Mutations in an antibody Fv modelled against a KTSC domain

An aspartate, set beside a phenylalanine in a loop between two strands, marked the site studied on a KTSC domain-containing protein from Terrilactibacillus. All structures were computed, and each outcome reflected a prediction about the interface rather than a measured affinity.

Target sequence: MVMNYTTFNRALSELTSFDTIGYDRKTMQLKVLFFDGSTKIFTEVAEKIIYEFLLTDDKENYYQTTLRQFPTL

Starting Fv: VH: QVQLQQSGPELVRPGASVKISCKASGYTFTYNNMNWVKQRPGQGLEWIGWIDPYDGETKYNEKFKGKATLTVDKSSSTAFMQLSSLTSEDSAVYFCATADGASSEYWGQGTTVTVSS VL: DIVMTQAAFSNPVTLGTSASISCRSSKSLEEINGIYYLYWYLQRPGQSPQLLIYRISNRASGVPDRFSGSGSGTDFALRISRVEAEDVGVYYCGQRGNNVLTFGTGTKLELK

Predicted structure:
Amino acid sequence: MVMNYTTFNRALSELTSFDTIGYDRKTMQLKVLFFDGSTKIFTEVAEKIIYEFLLTDDKENYYQTTLRQFPTL
Amino acid sequence: QVQLQQSGPELVRPGASVKISCKASGYTFTYNNMNWVKQRPGQGLEWIGWIDPYDGETKYNEKFKGKATLTVDKSSSTAFMQLSSLTSEDSAVYFCATADGASSEYWGQGTTVTVSS
Amino acid sequence: DIVMTQAAFSNPVTLGTSASISCRSSKSLEEINGIYYLYWYLQRPGQSPQLLIYRISNRASGVPDRFSGSGSGTDFALRISRVEAEDVGVYYCGQRGNNVLTFGTGTKLELK
């Protein structure tokens, strides 16, 4: 498993629960690193969803309404 | 303004159970985990576990499995911790805590539980 | 299991001078993408704990710049420059690897 991690600028991303995600396109797994030190791994996340997330202005809302609905490990 | 308001002090007998509450306001309750922390008189902090209010997922410190049960009520934005089979070792102040962004963390005022024989 | 160890008392300090509080882990802390989830808290007498530092060296909102954190691997430190009376209390380190929070044993900051 090879995760490619991205850390966002909070002020530009409006993120309030996390600033770092990891994605592995081969496994379609998204890992979210929360500010409180917890992590979640979401499965069945198509790469197109990651691109949509990267382009949205309100990333926190996108996570809470869209990404959170994917199955978790 | 984020606020975590905990229920009042509890005086309970050994062997009983107690359920304490933590009511959240000023942020979206389902966005962040709620943590619970124990502090015995004159002692340090012990993490009990967290609950994700979105789906009820929990993680417990192994020491507290079977002792503590974490739940939430989304409609009232309230987290609960039940402690079972109480002993004198459970006498402590219990805190709830949550993050709101990377740079902010909010703690409840603490709930004192006293288990008297 | 990870154990986080701190001395029970700091060396006493004079107001306006610096203090350093150490935290040591029993194992090298987990690093994810160069990030250590090591945190520092202050509990003033009669109060709830307060977050000071997150992820080794980042100050929490409202925390004065006289607080700084450093470290890696198993050794971590909180430095307080220009100690003020309001800095008295117990300082805890905490690590948050593998969805587990482990607090250090706490260090009481004392003034001379």

Heavy- and light-chain residues carry the prefixes H: and L: and are numbered sequentially along each chain, not by an antibody scheme. Unprefixed residues belong to the target. In the starting model, H:N33 and L:R96 hydrogen-bonded to that aspartate, D36, while H:A102 lay against its neighbour F35. Each mutant was made from, and compared with, the best design up to that point, called the parent.

(1) Swapping in H:D100H and H:A102P, both in CDR-H3, made the Fv a much stronger predicted binder. Histidine rested against T16, which aspartate had only grazed, and proline added contact with R10 to that with F35. New hydrogen bonds joined H:N32 to the T16 backbone and H:N35 to D36. Proline may have steadied the loop, but this mutant could not separate the two contributions. Both were carried forward.

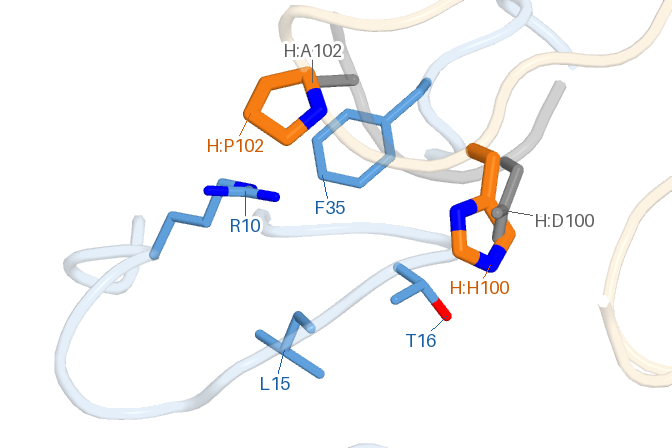
H:D100H and H:A102P near R10, T16 and F35, with old side chains gray, new ones orange and target residues blue. These views use one predicted model apiece and draw its polar contacts as dashes; the text goes by what most predictions agree on, which may be fewer bonds.

(2) L:I32Y, in CDR-L1, left the predicted hold on the target looser than the parent's. Isoleucine had contacted both Y5 and L33, whereas tyrosine kept only Y5, and the two new hydrogen bonds of mutant 1 disappeared. A branched aliphatic side chain probably fitted these strand residues better than a large polar ring. Isoleucine was retained.

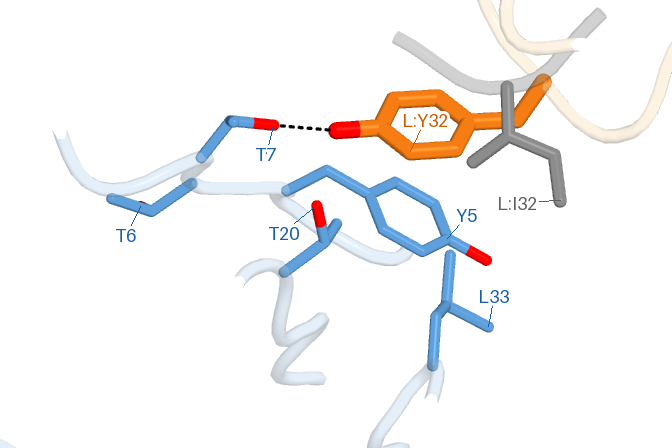
L:I32Y near Y5, T7 and L33.

(3) In the models, H:H100L appeared to boost binding. Leucine only brushed L15, T16 and F35, where histidine had sat against T16. H:N32 gained contact with S17, but backbone hydrogen bonds from H:T30 to R68 and from H:G101 to T16 were lost. Leucine may have suited the largely nonpolar surroundings, although the contacts did not explain the gain. This mutant became the parent.

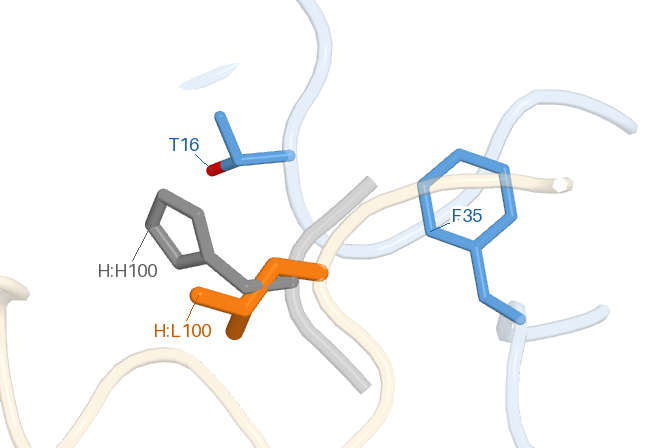
H:H100L near T16 and F35.

(4) The mutant combining H:N32L in CDR-H1 with L:N99R in CDR-L3 was predicted to bind far less tightly than the parent. Leucine kept the S17 contact but lost the hydrogen bond to the T16 backbone. Arginine gave up asparagine's contact with S38 and its hydrogen bonds to T39, and merely skimmed G37 and T39. Each mutation removed a short hydrogen-bonding side chain, so either could have been responsible. Neither was kept.

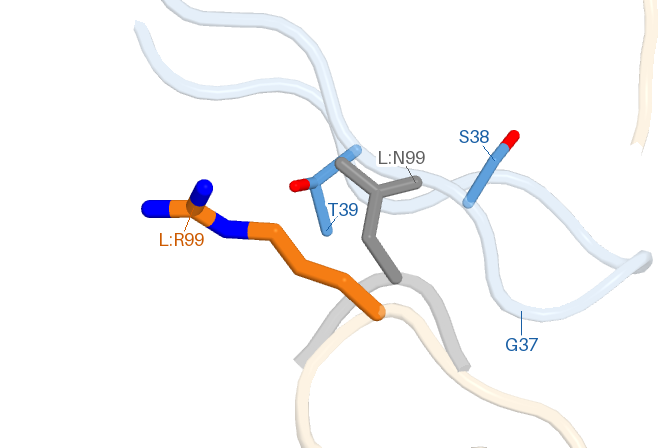
L:N99R near G37, S38 and T39.

(5) Swapping alanine back in with H:P102A gave a weaker predicted binder. Alanine still touched F35 but no longer reached R10. This reversion isolated a benefit of proline, plausibly from the extra surface of its ring and its restraint of the CDR-H3 backbone. Proline stayed.

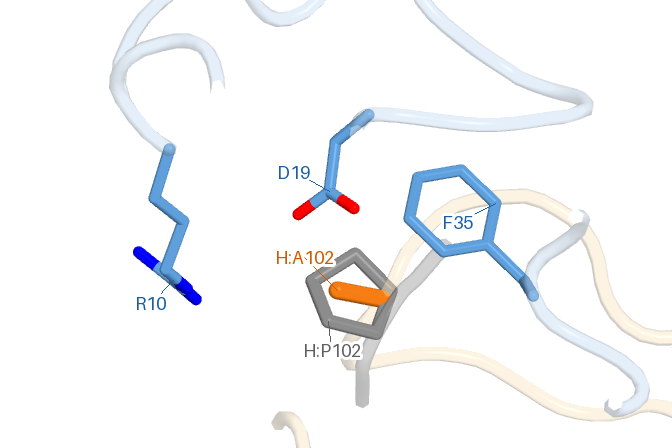
H:P102A near R10, D19 and F35.

(6) H:A99R, in CDR-H3, left the modelled hold much looser. Arginine preserved alanine's contacts with F35 and D36 and added a hydrogen bond to the F35 backbone. However, it formed no salt bridge with D36, and both the H:N35 bond to D36 and the H:W50 contact with S38 were lost. The long side chain probably crowded its neighbours, and it was not adopted.

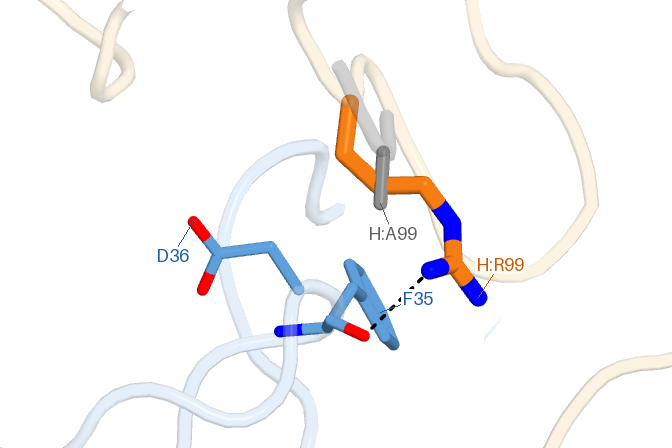
H:A99R near F35 and D36.

(7) According to the prediction, H:Y31W in CDR-H1 together with H:P102G appeared to compromise binding severely. Tryptophan lay against E60 and Q64 as tyrosine had, but without the backbone hydrogen bond to Q64. Glycine made only marginal contact with R10 and F35, and the H:N32 and H:N35 hydrogen bonds were lost. Mutant 5 suggested that removing proline contributed, while the effect of tryptophan remained unresolved. The parent was unchanged.

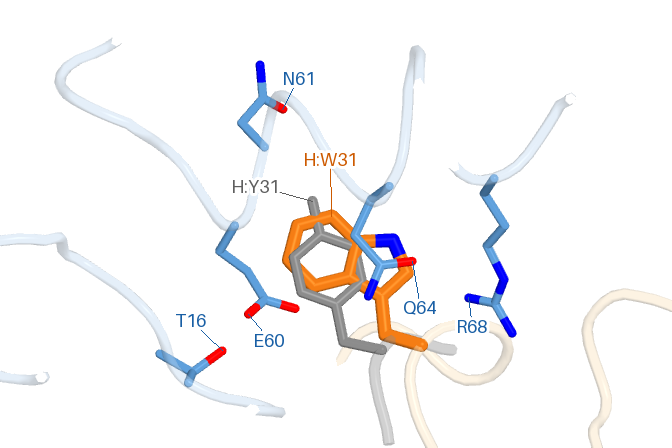
H:Y31W near E60, N61 and Q64.

(8) Taken alone, H:G101S in CDR-H3 was expected to bind less tightly than the parent. Glycine had lightly touched T16 and F35. Serine leaned on R10 instead, and the L:R96 hydrogen bond moved from the backbone of F35 to that of D36. These shifts did not clearly explain the loss, though the loop may have needed glycine's conformational freedom. Glycine was kept.

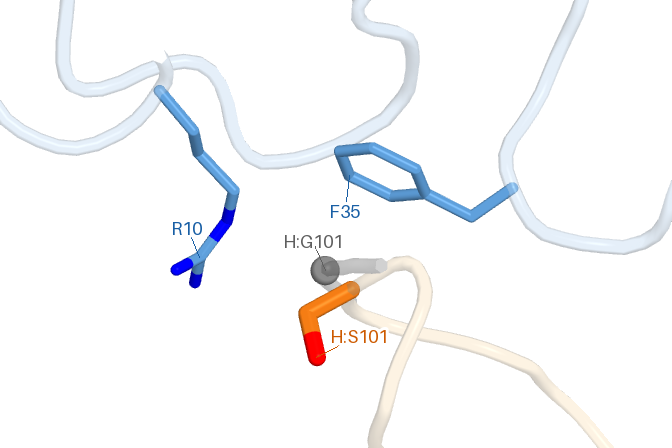
H:G101S near R10 and F35.

(9) Introducing H:N33R in CDR-H1 produced a much weaker predicted binder. Asparagine had hydrogen-bonded to both D36 and S38. Arginine kept a bond to S38 and contacted F34, but lost D36 and brought its positive charge close to K40. The lost bond and the likely repulsion offered a reasonable explanation, and the mutation was discarded.

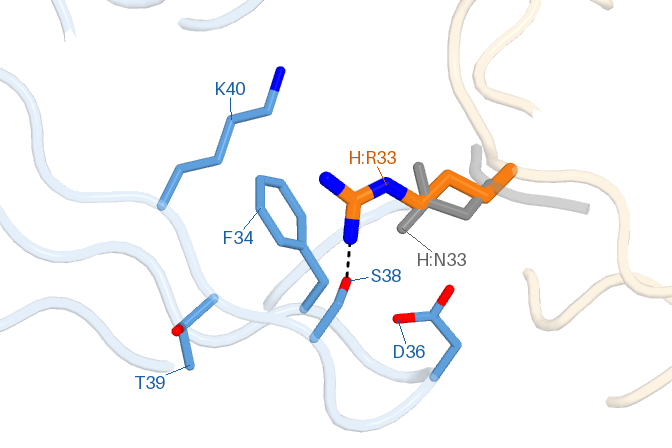
H:N33R near F34, D36, S38 and K40.

(10) H:D52R in CDR-H2, paired with H:P102F, left the computed hold far looser. No reliable bound arrangement emerged, so the new contacts could not be read. In the parent, aspartate formed salt bridges with K40 and R68, which arginine would be expected to repel, and proline fitted against R10 and F35, where phenylalanine may have been too large. Neither effect was isolated, and both mutations were dropped.

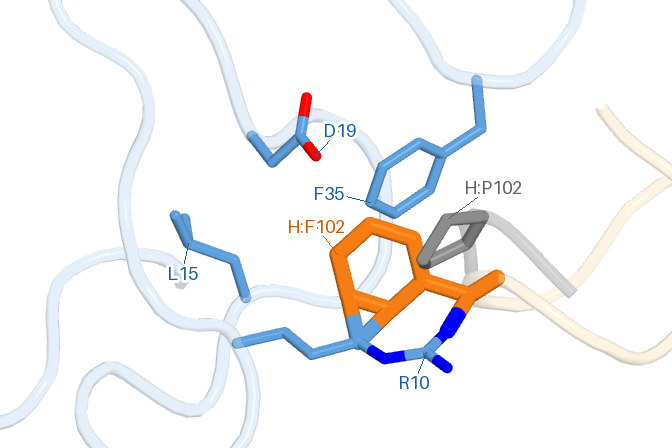
H:P102F near R10, D19 and F35.

(11) L:Y37N, in CDR-L1, appeared to improve predicted binding. Tyrosine had only grazed T20 and L33, and asparagine made no lasting contact with the target. Nearby, L:N33 gained a hydrogen bond to the Y5 backbone. The benefit was presumably indirect, perhaps because removing a bulky ring let the loop settle against the strand. This mutant became the parent.

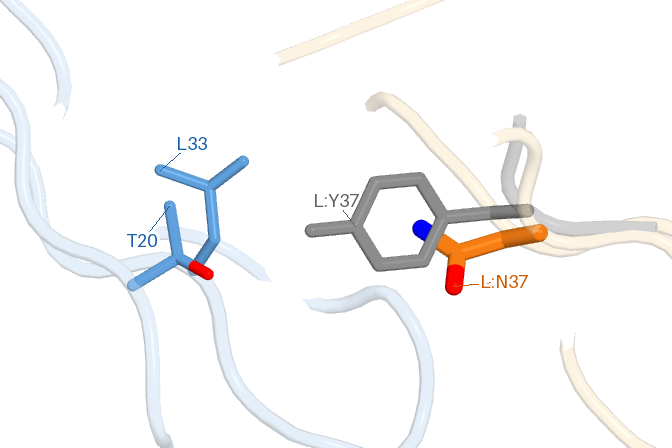
L:Y37N near T20 and L33.

(12) On its own, the reversion H:L100H was predicted to bind less tightly than the new parent. Histidine replaced leucine's light touch on T16 and F35 with firmer contact on T16, and the backbone bond between H:G101 and T16 returned. As in mutant 3, leucine was favored for reasons the contacts did not reveal, and it remained.

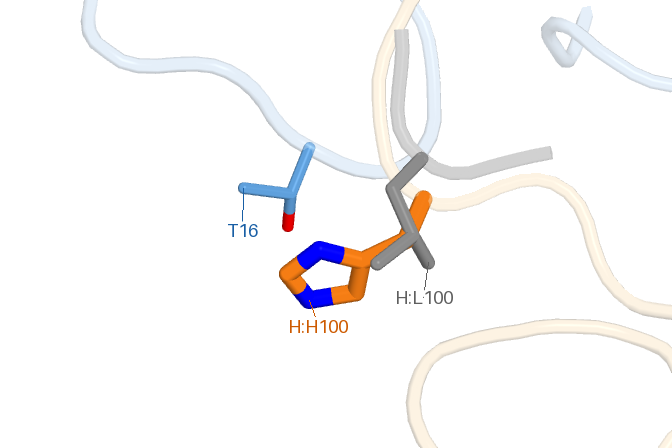
H:L100H near T16.

(13) Swapping in L:Y54G, in the light-chain framework, left an about equally good predicted binder. Neither tyrosine nor glycine made persistent contact with the target, consistent with a position outside the interface. The mutation was not carried forward.

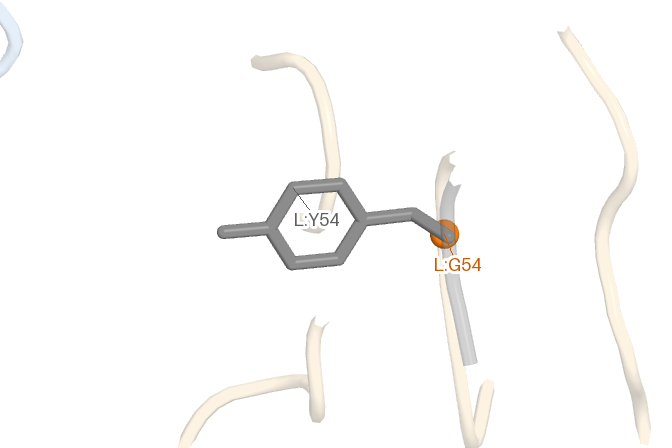
L:Y54G, with no target residue close enough to be drawn.

(14) H:Y54V, in CDR-H2, left the modelled hold about as it was. Valine maintained tyrosine's contact with R68 but could not reproduce its hydrogen bond to Q69. That bond apparently added little, and a smaller nonpolar side chain seemed sufficient. The parent kept tyrosine.

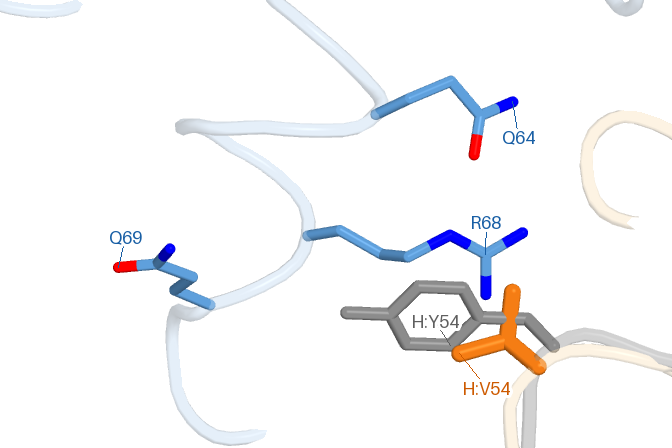
H:Y54V near Q64, R68 and Q69.

(15) In the calculations, H:Y31L appeared to compromise binding sharply. Leucine still met Q64 but lost the backbone hydrogen bond to it and the contact with E60. H:N33 also lost its bond to D36, and a new salt bridge between H:D55 and K40 did not compensate. Tyrosine, which was retained, probably helped position CDR-H1 by spanning these two helical residues.

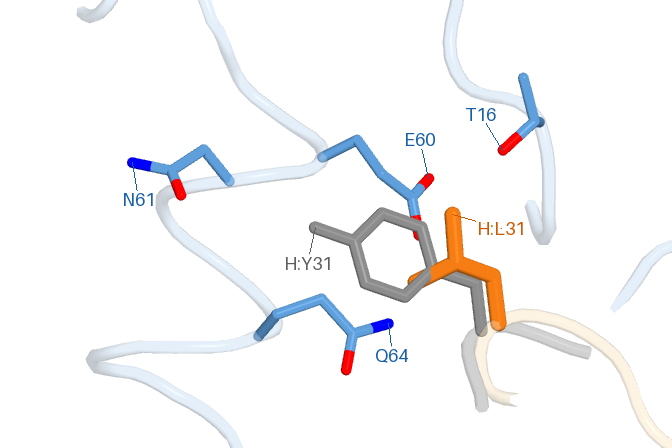
H:Y31L near E60, N61 and Q64.

(16) Taken alone, L:N99S was expected to bind about as tightly as the parent. Serine preserved the hydrogen bonds to the G37 and T39 backbones and the contact with S38, losing the bond to the T39 side chain. A small polar residue thus seemed adequate. The L:N33 bond to Y5 also vanished, casting doubt on its importance in mutant 11. Asparagine stayed.

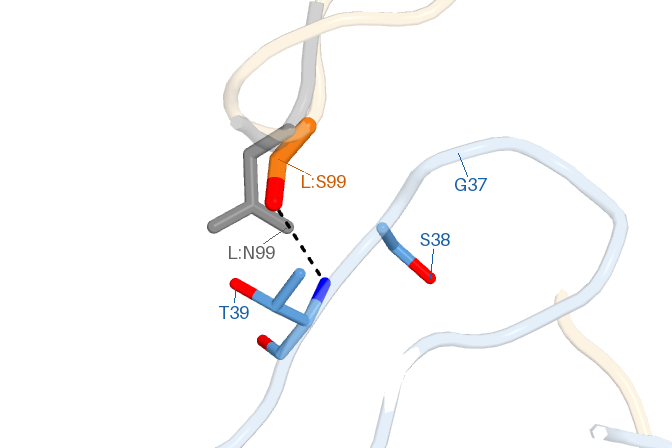
L:N99S near G37, S38 and T39.

(17) Swapping in H:T30I, in CDR-H1, gave a predicted binder about as good as the parent. Threonine and isoleucine both sat at the fringe of Q64 and R68, where side-chain polarity apparently mattered little. The mutation was not adopted.

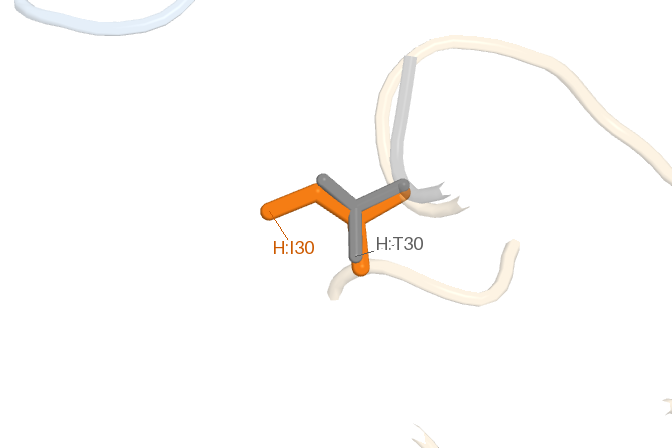
H:T30I, with no target residue close enough to be drawn.

The best design overall was mutant 11, which differed from the start by H:D100L, H:A102P and L:Y37N. Its interface was modelled with confidence, and it was predicted to bind far better than the starting Fv.

Final Fv: VH: QVQLQQSGPELVRPGASVKISCKASGYTFTYNNMNWVKQRPGQGLEWIGWIDPYDGETKYNEKFKGKATLTVDKSSSTAFMQLSSLTSEDSAVYFCATALGPSSEYWGQGTTVTVSS VL: DIVMTQAAFSNPVTLGTSASISCRSSKSLEEINGIYNLYWYLQRPGQSPQLLIYRISNRASGVPDRFSGSGSGTDFALRISRVEAEDVGVYYCGQRGNNVLTFGTGTKLELK

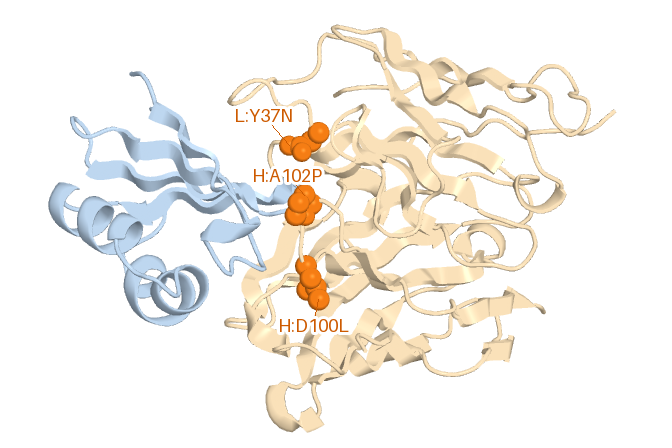
The final complex, with the target pale blue, the Fv pale orange and side chains that differ from the start shown as orange spheres.

The predictions favored short polar side chains around D36 and S38, notably H:N33 and H:N35, with asparagine or serine at L:99 along G37 to T39. Against F35, they favored a compact CDR-H3, with alanine at H:99, leucine at H:100, glycine at H:101 and proline at H:102. On either side, tyrosine at H:31 suited E60 and Q64, and isoleucine at L:32 suited Y5 and L33, while asparagine was preferred to tyrosine at L:37. Salt bridges from H:D52 and H:E57 to K40, from H:D52 to R68 and from L:R55 to D19 also featured in the final model, although none was tested alone. H:30, H:54 and L:54 tolerated the substitutions tried.

The predictions disfavored positive charge near K40, bulk beside F35 and D36, and shortening H:31 to leucine. Above all, they favored leaving the D36 contacts intact: every mutant that lost a hydrogen bond from H:N33 or H:N35 to this aspartate was predicted to bind more weakly.